# Substitutions in a nanobody designed against an enterococcal BRCT domain-containing protein

The target was a BRCT domain-containing protein from Enterococcus, and the sequence used may represent a single domain of it. The site comprised a helical segment and neighboring loops. The binder was a 126-residue nanobody (VHH), numbered sequentially rather than by an antibody scheme. All structures were modeled, and every binding effect is a prediction, not a measurement.

Target sequence: MNFFVWLLNQSFLMFIRLVQNRGDFYVRKEREFVVFTGSLSSMTRKRAQALVTGVGWNVQHAVTKQTTLLVVGYRQTKLTDPLDQSRKKLTALALKCEGQKLQLISEKEFLLKIKESIDQLYQNVI

Starting nanobody sequence: QVQLQESGGGLVQAGGSLRLSCAASGSTSGIRVMGWYRQAPGKEREFVAGIGTGGNTNYADSVKGRFTISRDNAKNTVYLQMNSLKPEDTAVYYCAVPELSIRGDVVYVSPSSIYWGQGTQVTVSS

In silico complex, binder last:
Amino acid sequence: MNFFVWLLNQSFLMFIRLVQNRGDFYVRKEREFVVFTGSLSSMTRKRAQALVTGVGWNVQHAVTKQTTLLVVGYRQTKLTDPLDQSRKKLTALALKCEGQKLQLISEKEFLLKIKESIDQLYQNVI
Amino acid sequence: QVQLQESGGGLVQAGGSLRLSCAASGSTSGIRVMGWYRQAPGKEREFVAGIGTGGNTNYADSVKGRFTISRDNAKNTVYLQMNSLKPEDTAVYYCAVPELSIRGDVVYVSPSSIYWGQGTQVTVSS
């Protein structure tokens, strides 16, 4: 299935969501706001960001009050700012303590969430 | 300027319990999050637990279910109840208050902008 067709269907489904209280926790189905920190072992940052956009989520370059996922790679990649990963993690932890619904996740957990989103696309194929 | 005073450390047998306290003084009206870090000899300082003014908590996986953080907002004091202690918990425990910089939606915490206590030694014997 084409991701663009999926996006159009998601707009329509958002209109009718008000009448369906499924009892399931579909918060993760909506829009994730994703920040990356550190290197990923499976792909480039650009490719990972394309996956985020492709499943209808949002890429962010800094942690904000909207951030829902911080993907923590295996090592720091910014040579000019060796503490960047530490700062993003500290910020995310502080926001979690303030009540923000934000998860710090590994690369594997990120890929699992992408896989789950694609599984939903598969289930929506008419 | 925030000053942090830890207390409650000591020597305890494996399986035992300790309760750490950290009292904040000085310019405390801006404190949003308080937490605990620990540092074992030859290791990096690591996050243990954190709590926001609203009572939301966050724990490192290694202590979840054994440690409980709590807060007395009137006293600007946080407590770390440590149960089922293991030799691996041996470390200097530091109280920490991150200074959050917020500019619009962007949130930022730097390691250099964290207020630290002096540390209290916790030693868990076999």

In the starting model, the nanobody's CDR1 and CDR2 met the target around Cys97 and Glu98, while framework residues covered target Leu90 and Leu93. CDR3 reached both the helix and the target loop containing Val63 and Lys65. All substitutions were in the nanobody, and each design was made from, and compared with, the best design up to that point, called the parent sequence.

## Design 1: Asn56 to Asp

After Asn56 to Asp, the interface was predicted to be far less stable. In CDR2, Asn56 had rested against target Cys97 and Gly99, whereas the variant could not be placed reliably. Aspartate is similar in size but negatively charged, so repulsion from nearby target Glu98 was a plausible cause.

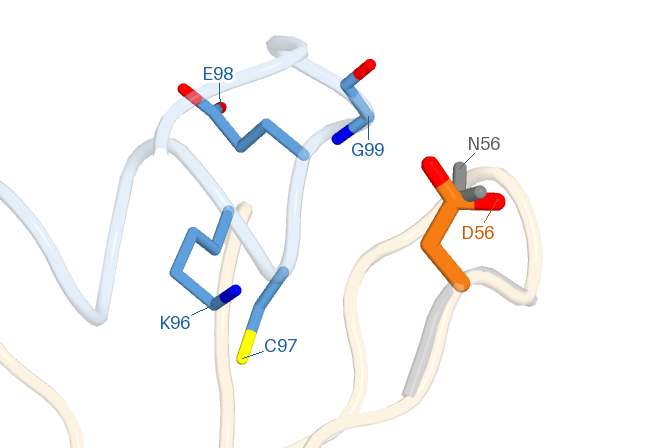
Asn56 to Asp overlaid on the parent pose near target Lys96 to Gly99, with the old side chain gray, the new one orange and target residues blue. In every panel, a dashed line is a polar contact in that particular model; the text goes by what most predictions agree on, which may be fewer bonds.

## Design 2: Val106 to Gly

For Val106 to Gly, the computed result was a large loss of binding relative to the parent sequence. This CDR3 valine had only grazed target Ala62, Val63 and Thr64, too lightly to explain the effect. No dependable pose emerged, perhaps because glycine loosened a stretch whose neighbors, Asp105 and Val107, hydrogen-bonded to the target backbone.

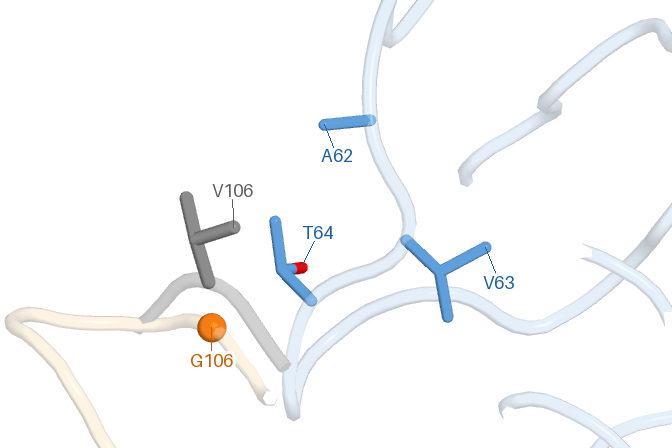
Val106 to Gly overlaid on the parent pose, beside target Ala62, Val63 and Thr64.

## Design 3: Tyr108 to Ile and Val109 to Leu

Tyr108 to Ile with Val109 to Leu was predicted to bind far worse. In CDR3, Tyr108 had lain against target Arg87, while Val109 contacted target Leu90 and Thr91 and made a backbone hydrogen bond to the latter. The variant's placement was uncertain. Losing the aromatic ring or lengthening residue 109 could have disturbed the fit against the helix, but the effects could not be separated.

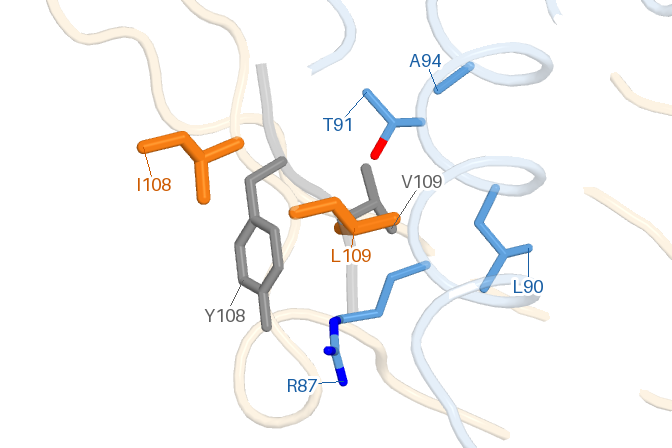
Tyr108 to Ile and Val109 to Leu, with target Arg87, Leu90, Thr91 and Ala94.

## Design 4: Asn56 to Ser

The binder bearing Asn56 to Ser was expected to engage the target less tightly than the parent sequence, although the loss was smaller than with aspartate. Again, the complex could not be modeled with confidence. Serine adds no charge, but it may have been too short to preserve asparagine's contact with target Cys97 and Gly99.

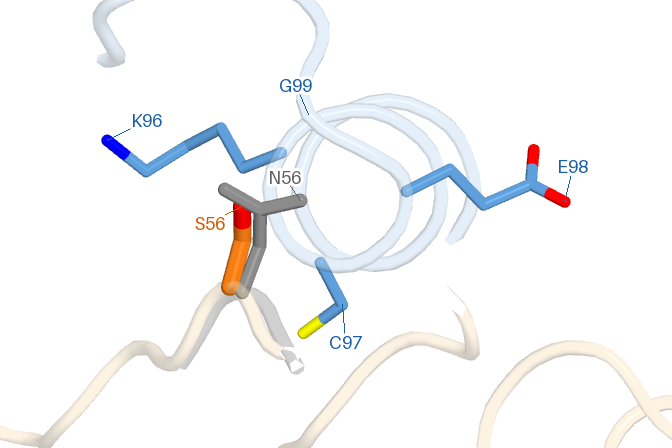
Asn56 to Ser superimposed on the parent pose, with target Lys96 to Gly99.

## Design 5: Gly52 to Asn

Gly52 to Asn made the modeled interface much less stable. The backbone of this CDR2 glycine had hydrogen-bonded to that of target Cys97, and the variant had no well-defined binding position. So close an approach probably left little room for a side chain.

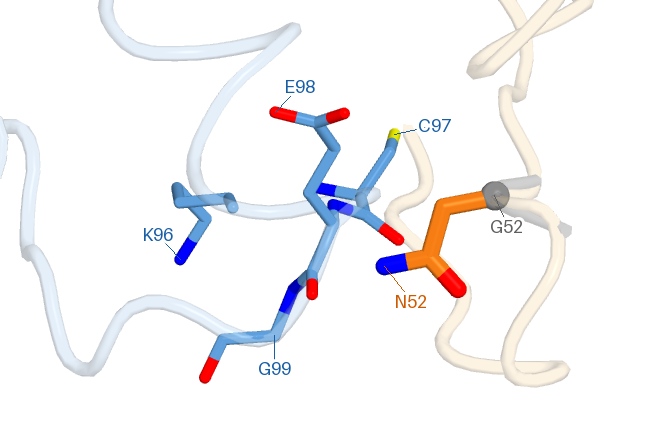
Gly52 to Asn superimposed on the parent pose, near target Lys96 to Gly99.

## Design 6: Ile102 to Asn

For Ile102 to Asn, predicted binding showed a gain over the parent sequence. In CDR3, Ile102 had leaned on target Lys65, which the asparagine scarcely reached. The contacts therefore did not explain the gain, although a polar group may suit a position near a charged lysine. This design became the parent sequence.

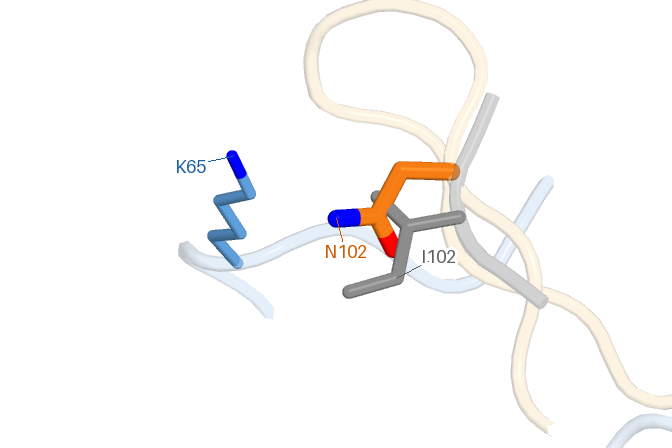
Ile102 to Asn beside target Lys65.

## Design 7: Val109 to Tyr

Val109 to Tyr was computed to be far worse for binding. The valine had fitted against target Leu90 and Thr91, with its backbone hydrogen-bonded to Thr91, but no trustworthy pose was found with tyrosine. The large ring was probably difficult to accommodate so near the helix.

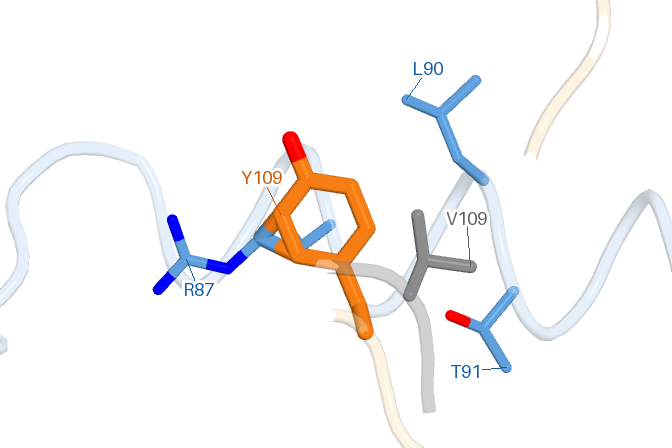
Val109 to Tyr, with target Arg87, Leu90 and Thr91.

## Design 8: Arg32 to Tyr and Val106 to Ser

The binder bearing Arg32 to Tyr and Val106 to Ser was predicted to engage the target much less tightly, and its position was unresolved. Arg32 in CDR1 had lain against target Glu98 and formed a salt bridge that neutral tyrosine cannot make. Val106 had contacted target Ala62, and serine offers less nonpolar surface. Either substitution, or both, could have been responsible.

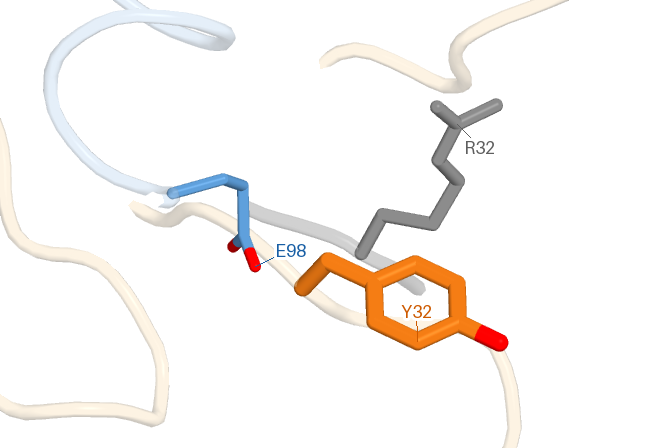
Arg32 to Tyr near target Glu98.

## Design 9: Asn58 to Val

After Asn58 to Val, the predicted interface was more stable. In CDR2, Asn58 had touched and hydrogen-bonded to target Lys96. Valine gave up the bond but contacted both Lys96 and Cys97, while nanobody Tyr108 settled against target Arg87. A compact nonpolar group apparently suited the cysteine and the lysine's hydrocarbon portion. Val58 was carried forward alongside Asn102.

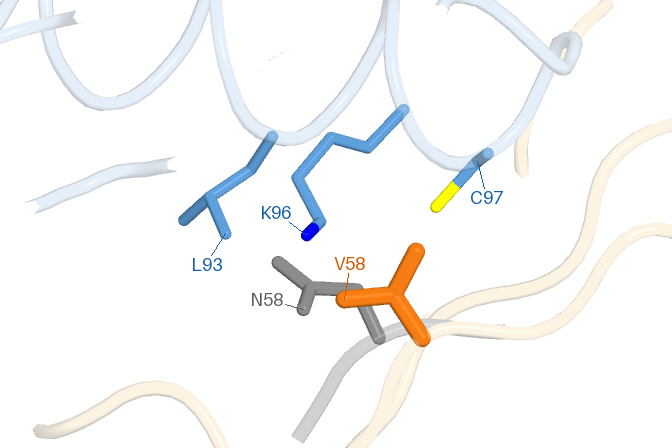
Asn58 to Val, with target Leu93, Lys96 and Cys97.

## Design 10: Val58 to Leu

The computed result for Val58 to Leu was a loss of binding relative to the parent sequence. Leucine kept the contacts with target Lys96 and Cys97 and also reached Leu93. However, nanobody Asn56 parted from target Gly99, and nanobody Tyr108 from target Arg87. The longer side chain may have gained local contact at the expense of the wider fit, and Val58 was retained.

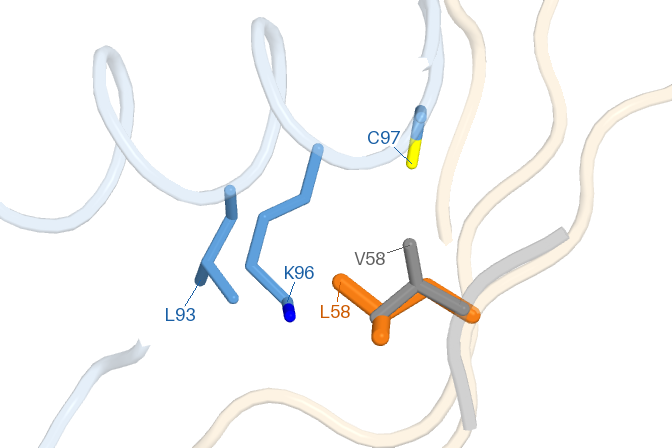
Val58 to Leu against target Leu93, Lys96 and Cys97.

## Design 11: Asp105 to Lys

Asp105 to Lys made essentially no difference to predicted binding. The CDR3 aspartate had shared a backbone hydrogen bond with target Lys65, whereas lysine only brushed target Val63, Thr64 and Lys65. New contacts, from nanobody Val107 to target Thr64 and nanobody Ser110 to target Arg87, may have compensated. The negative charge appeared dispensable, but the parent sequence was kept.

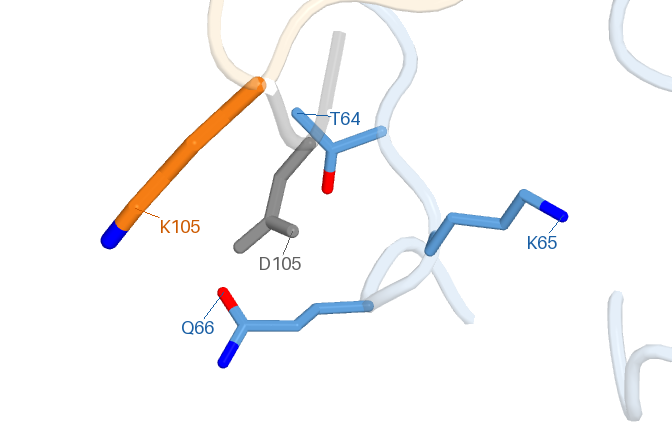
Asp105 to Lys near target Thr64, Lys65 and Gln66.

## Design 12: Val33 to Ala

The binder bearing Val33 to Ala was expected to engage the target about as tightly as the parent sequence. In CDR1, valine had covered target Ala94, Cys97 and Glu98; alanine rested only on Ala94 but made a backbone hydrogen bond to Glu98. Nanobody Thr53 also bonded to Glu98, and Leu100 reached target Thr91. Meanwhile, nanobody Asn56, Tyr108 and Val109 lost contact with target Gly99, Arg87 and Leu90, respectively. These changes seemingly balanced, and Ala33 was not adopted.

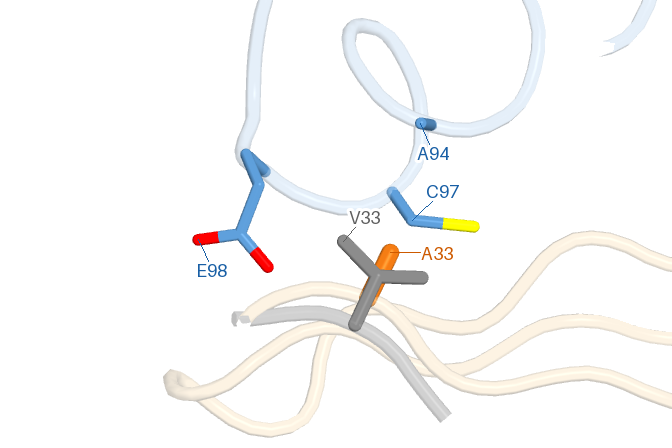
Val33 to Ala, with target Ala94, Cys97 and Glu98.

## Design 13: Asn56 to Arg and Pro111 to Asp

After Asn56 to Arg and Pro111 to Asp, the interface was predicted to be more stable. Asn56 had by then contacted only target Gly99, and arginine reached Cys97 as well. Its length and positive charge plausibly suited the surroundings of target Glu98, although it formed no salt bridge. In CDR3, Pro111 had lain against target Leu83, Arg87 and Leu90, and aspartate exchanged this packing for a salt bridge with Arg87.

Elsewhere, nanobody Thr53 gained hydrogen bonds to target Glu98, and Leu100 met target Thr91. Nanobody Tyr108 left target Arg87, and Val109 ceased packing against target Leu90 and Thr91. Neither substitution could be credited alone, and both entered the parent sequence.

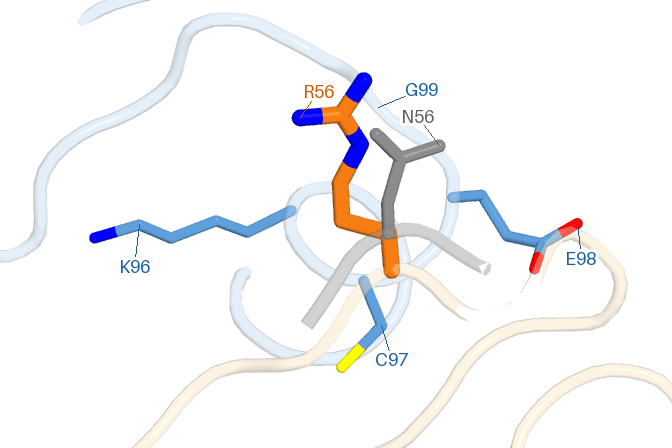
Asn56 to Arg beside target Lys96 to Gly99.

## Design 14: Val109 to Tyr

In this background, Val109 to Tyr gave a large loss in computed binding relative to the parent sequence. Valine had contacted target Arg87 and kept its backbone hydrogen bond to Thr91; tyrosine did neither, lying against target Leu90 instead. Nanobody Thr53 lost its bonds to target Glu98, and Leu100 separated from target Leu95. As in design 7, the ring was probably too bulky.

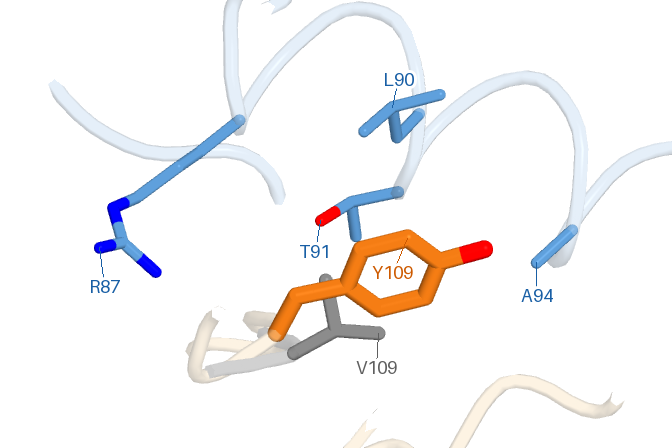
Val109 to Tyr, with target Arg87, Leu90, Thr91 and Ala94.

## Design 15: Gly52 to Ser and Asp111 to Thr

Gly52 to Ser with Asp111 to Thr was predicted to bind far worse. Gly52 had by then only skirted target Cys97 and Glu98, while serine pressed against Glu98. Threonine hardly touched target Arg87, losing aspartate's salt bridge. The nanobody shifted, breaking the bonds from its Thr53 to target Glu98 and the contact of its Leu100 with target Leu95. Crowding at position 52 and the lost charge pair were both plausible causes.

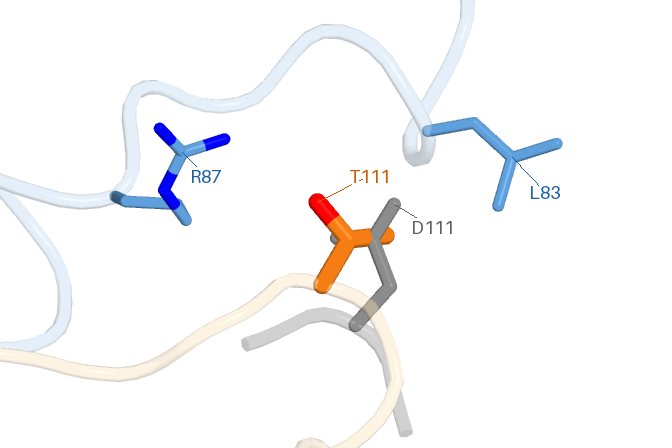
Asp111 to Thr near target Leu83 and Arg87.

## Final design

Design 13 was the best overall, carrying Asn56 to Arg, Asn58 to Val, Ile102 to Asn and Pro111 to Asp. Its predicted binding was far better than that of the starting nanobody, and its interface was modeled with confidence.

Final nanobody sequence: QVQLQESGGGLVQAGGSLRLSCAASGSTSGIRVMGWYRQAPGKEREFVAGIGTGGRTVYADSVKGRFTISRDNAKNTVYLQMNSLKPEDTAVYYCAVPELSNRGDVVYVSDSSIYWGQGTQVTVSS

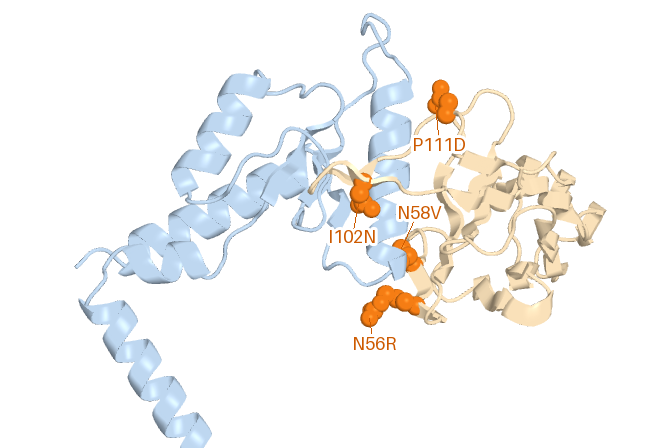
The final complex, with the target pale blue, the nanobody pale orange and side chains that differ from the start as orange spheres.

## What the predictions favor against this target

The predictions favored nonpolar coverage of the target helix, bordered by complementary charges. Nanobody Tyr37 and Ile114 covered target Leu90, Phe47 covered Leu93, and Val33, Leu100 and Val107 lay along the stretch from Thr91 to Glu98. Salt bridges joined nanobody Arg32, Glu44 and Asp111 to target Glu98, Arg75 and Arg87, respectively. Nanobody Thr53 hydrogen-bonded to target Glu98, and the backbone at positions 105 and 107 paired with the target loop.

On the nanobody, the models preferred glycine at 52, compact valines at 58 and 109, asparagine over isoleucine at 102, and arginine at 56 together with aspartate at 111. Ala33 and Lys105 were tolerated. The predictions argued against aspartate or serine at 56, glycine at 106, and added bulk at 52, 58 or 109, where a larger side chain could gain a local contact yet unsettle the rest of the interface.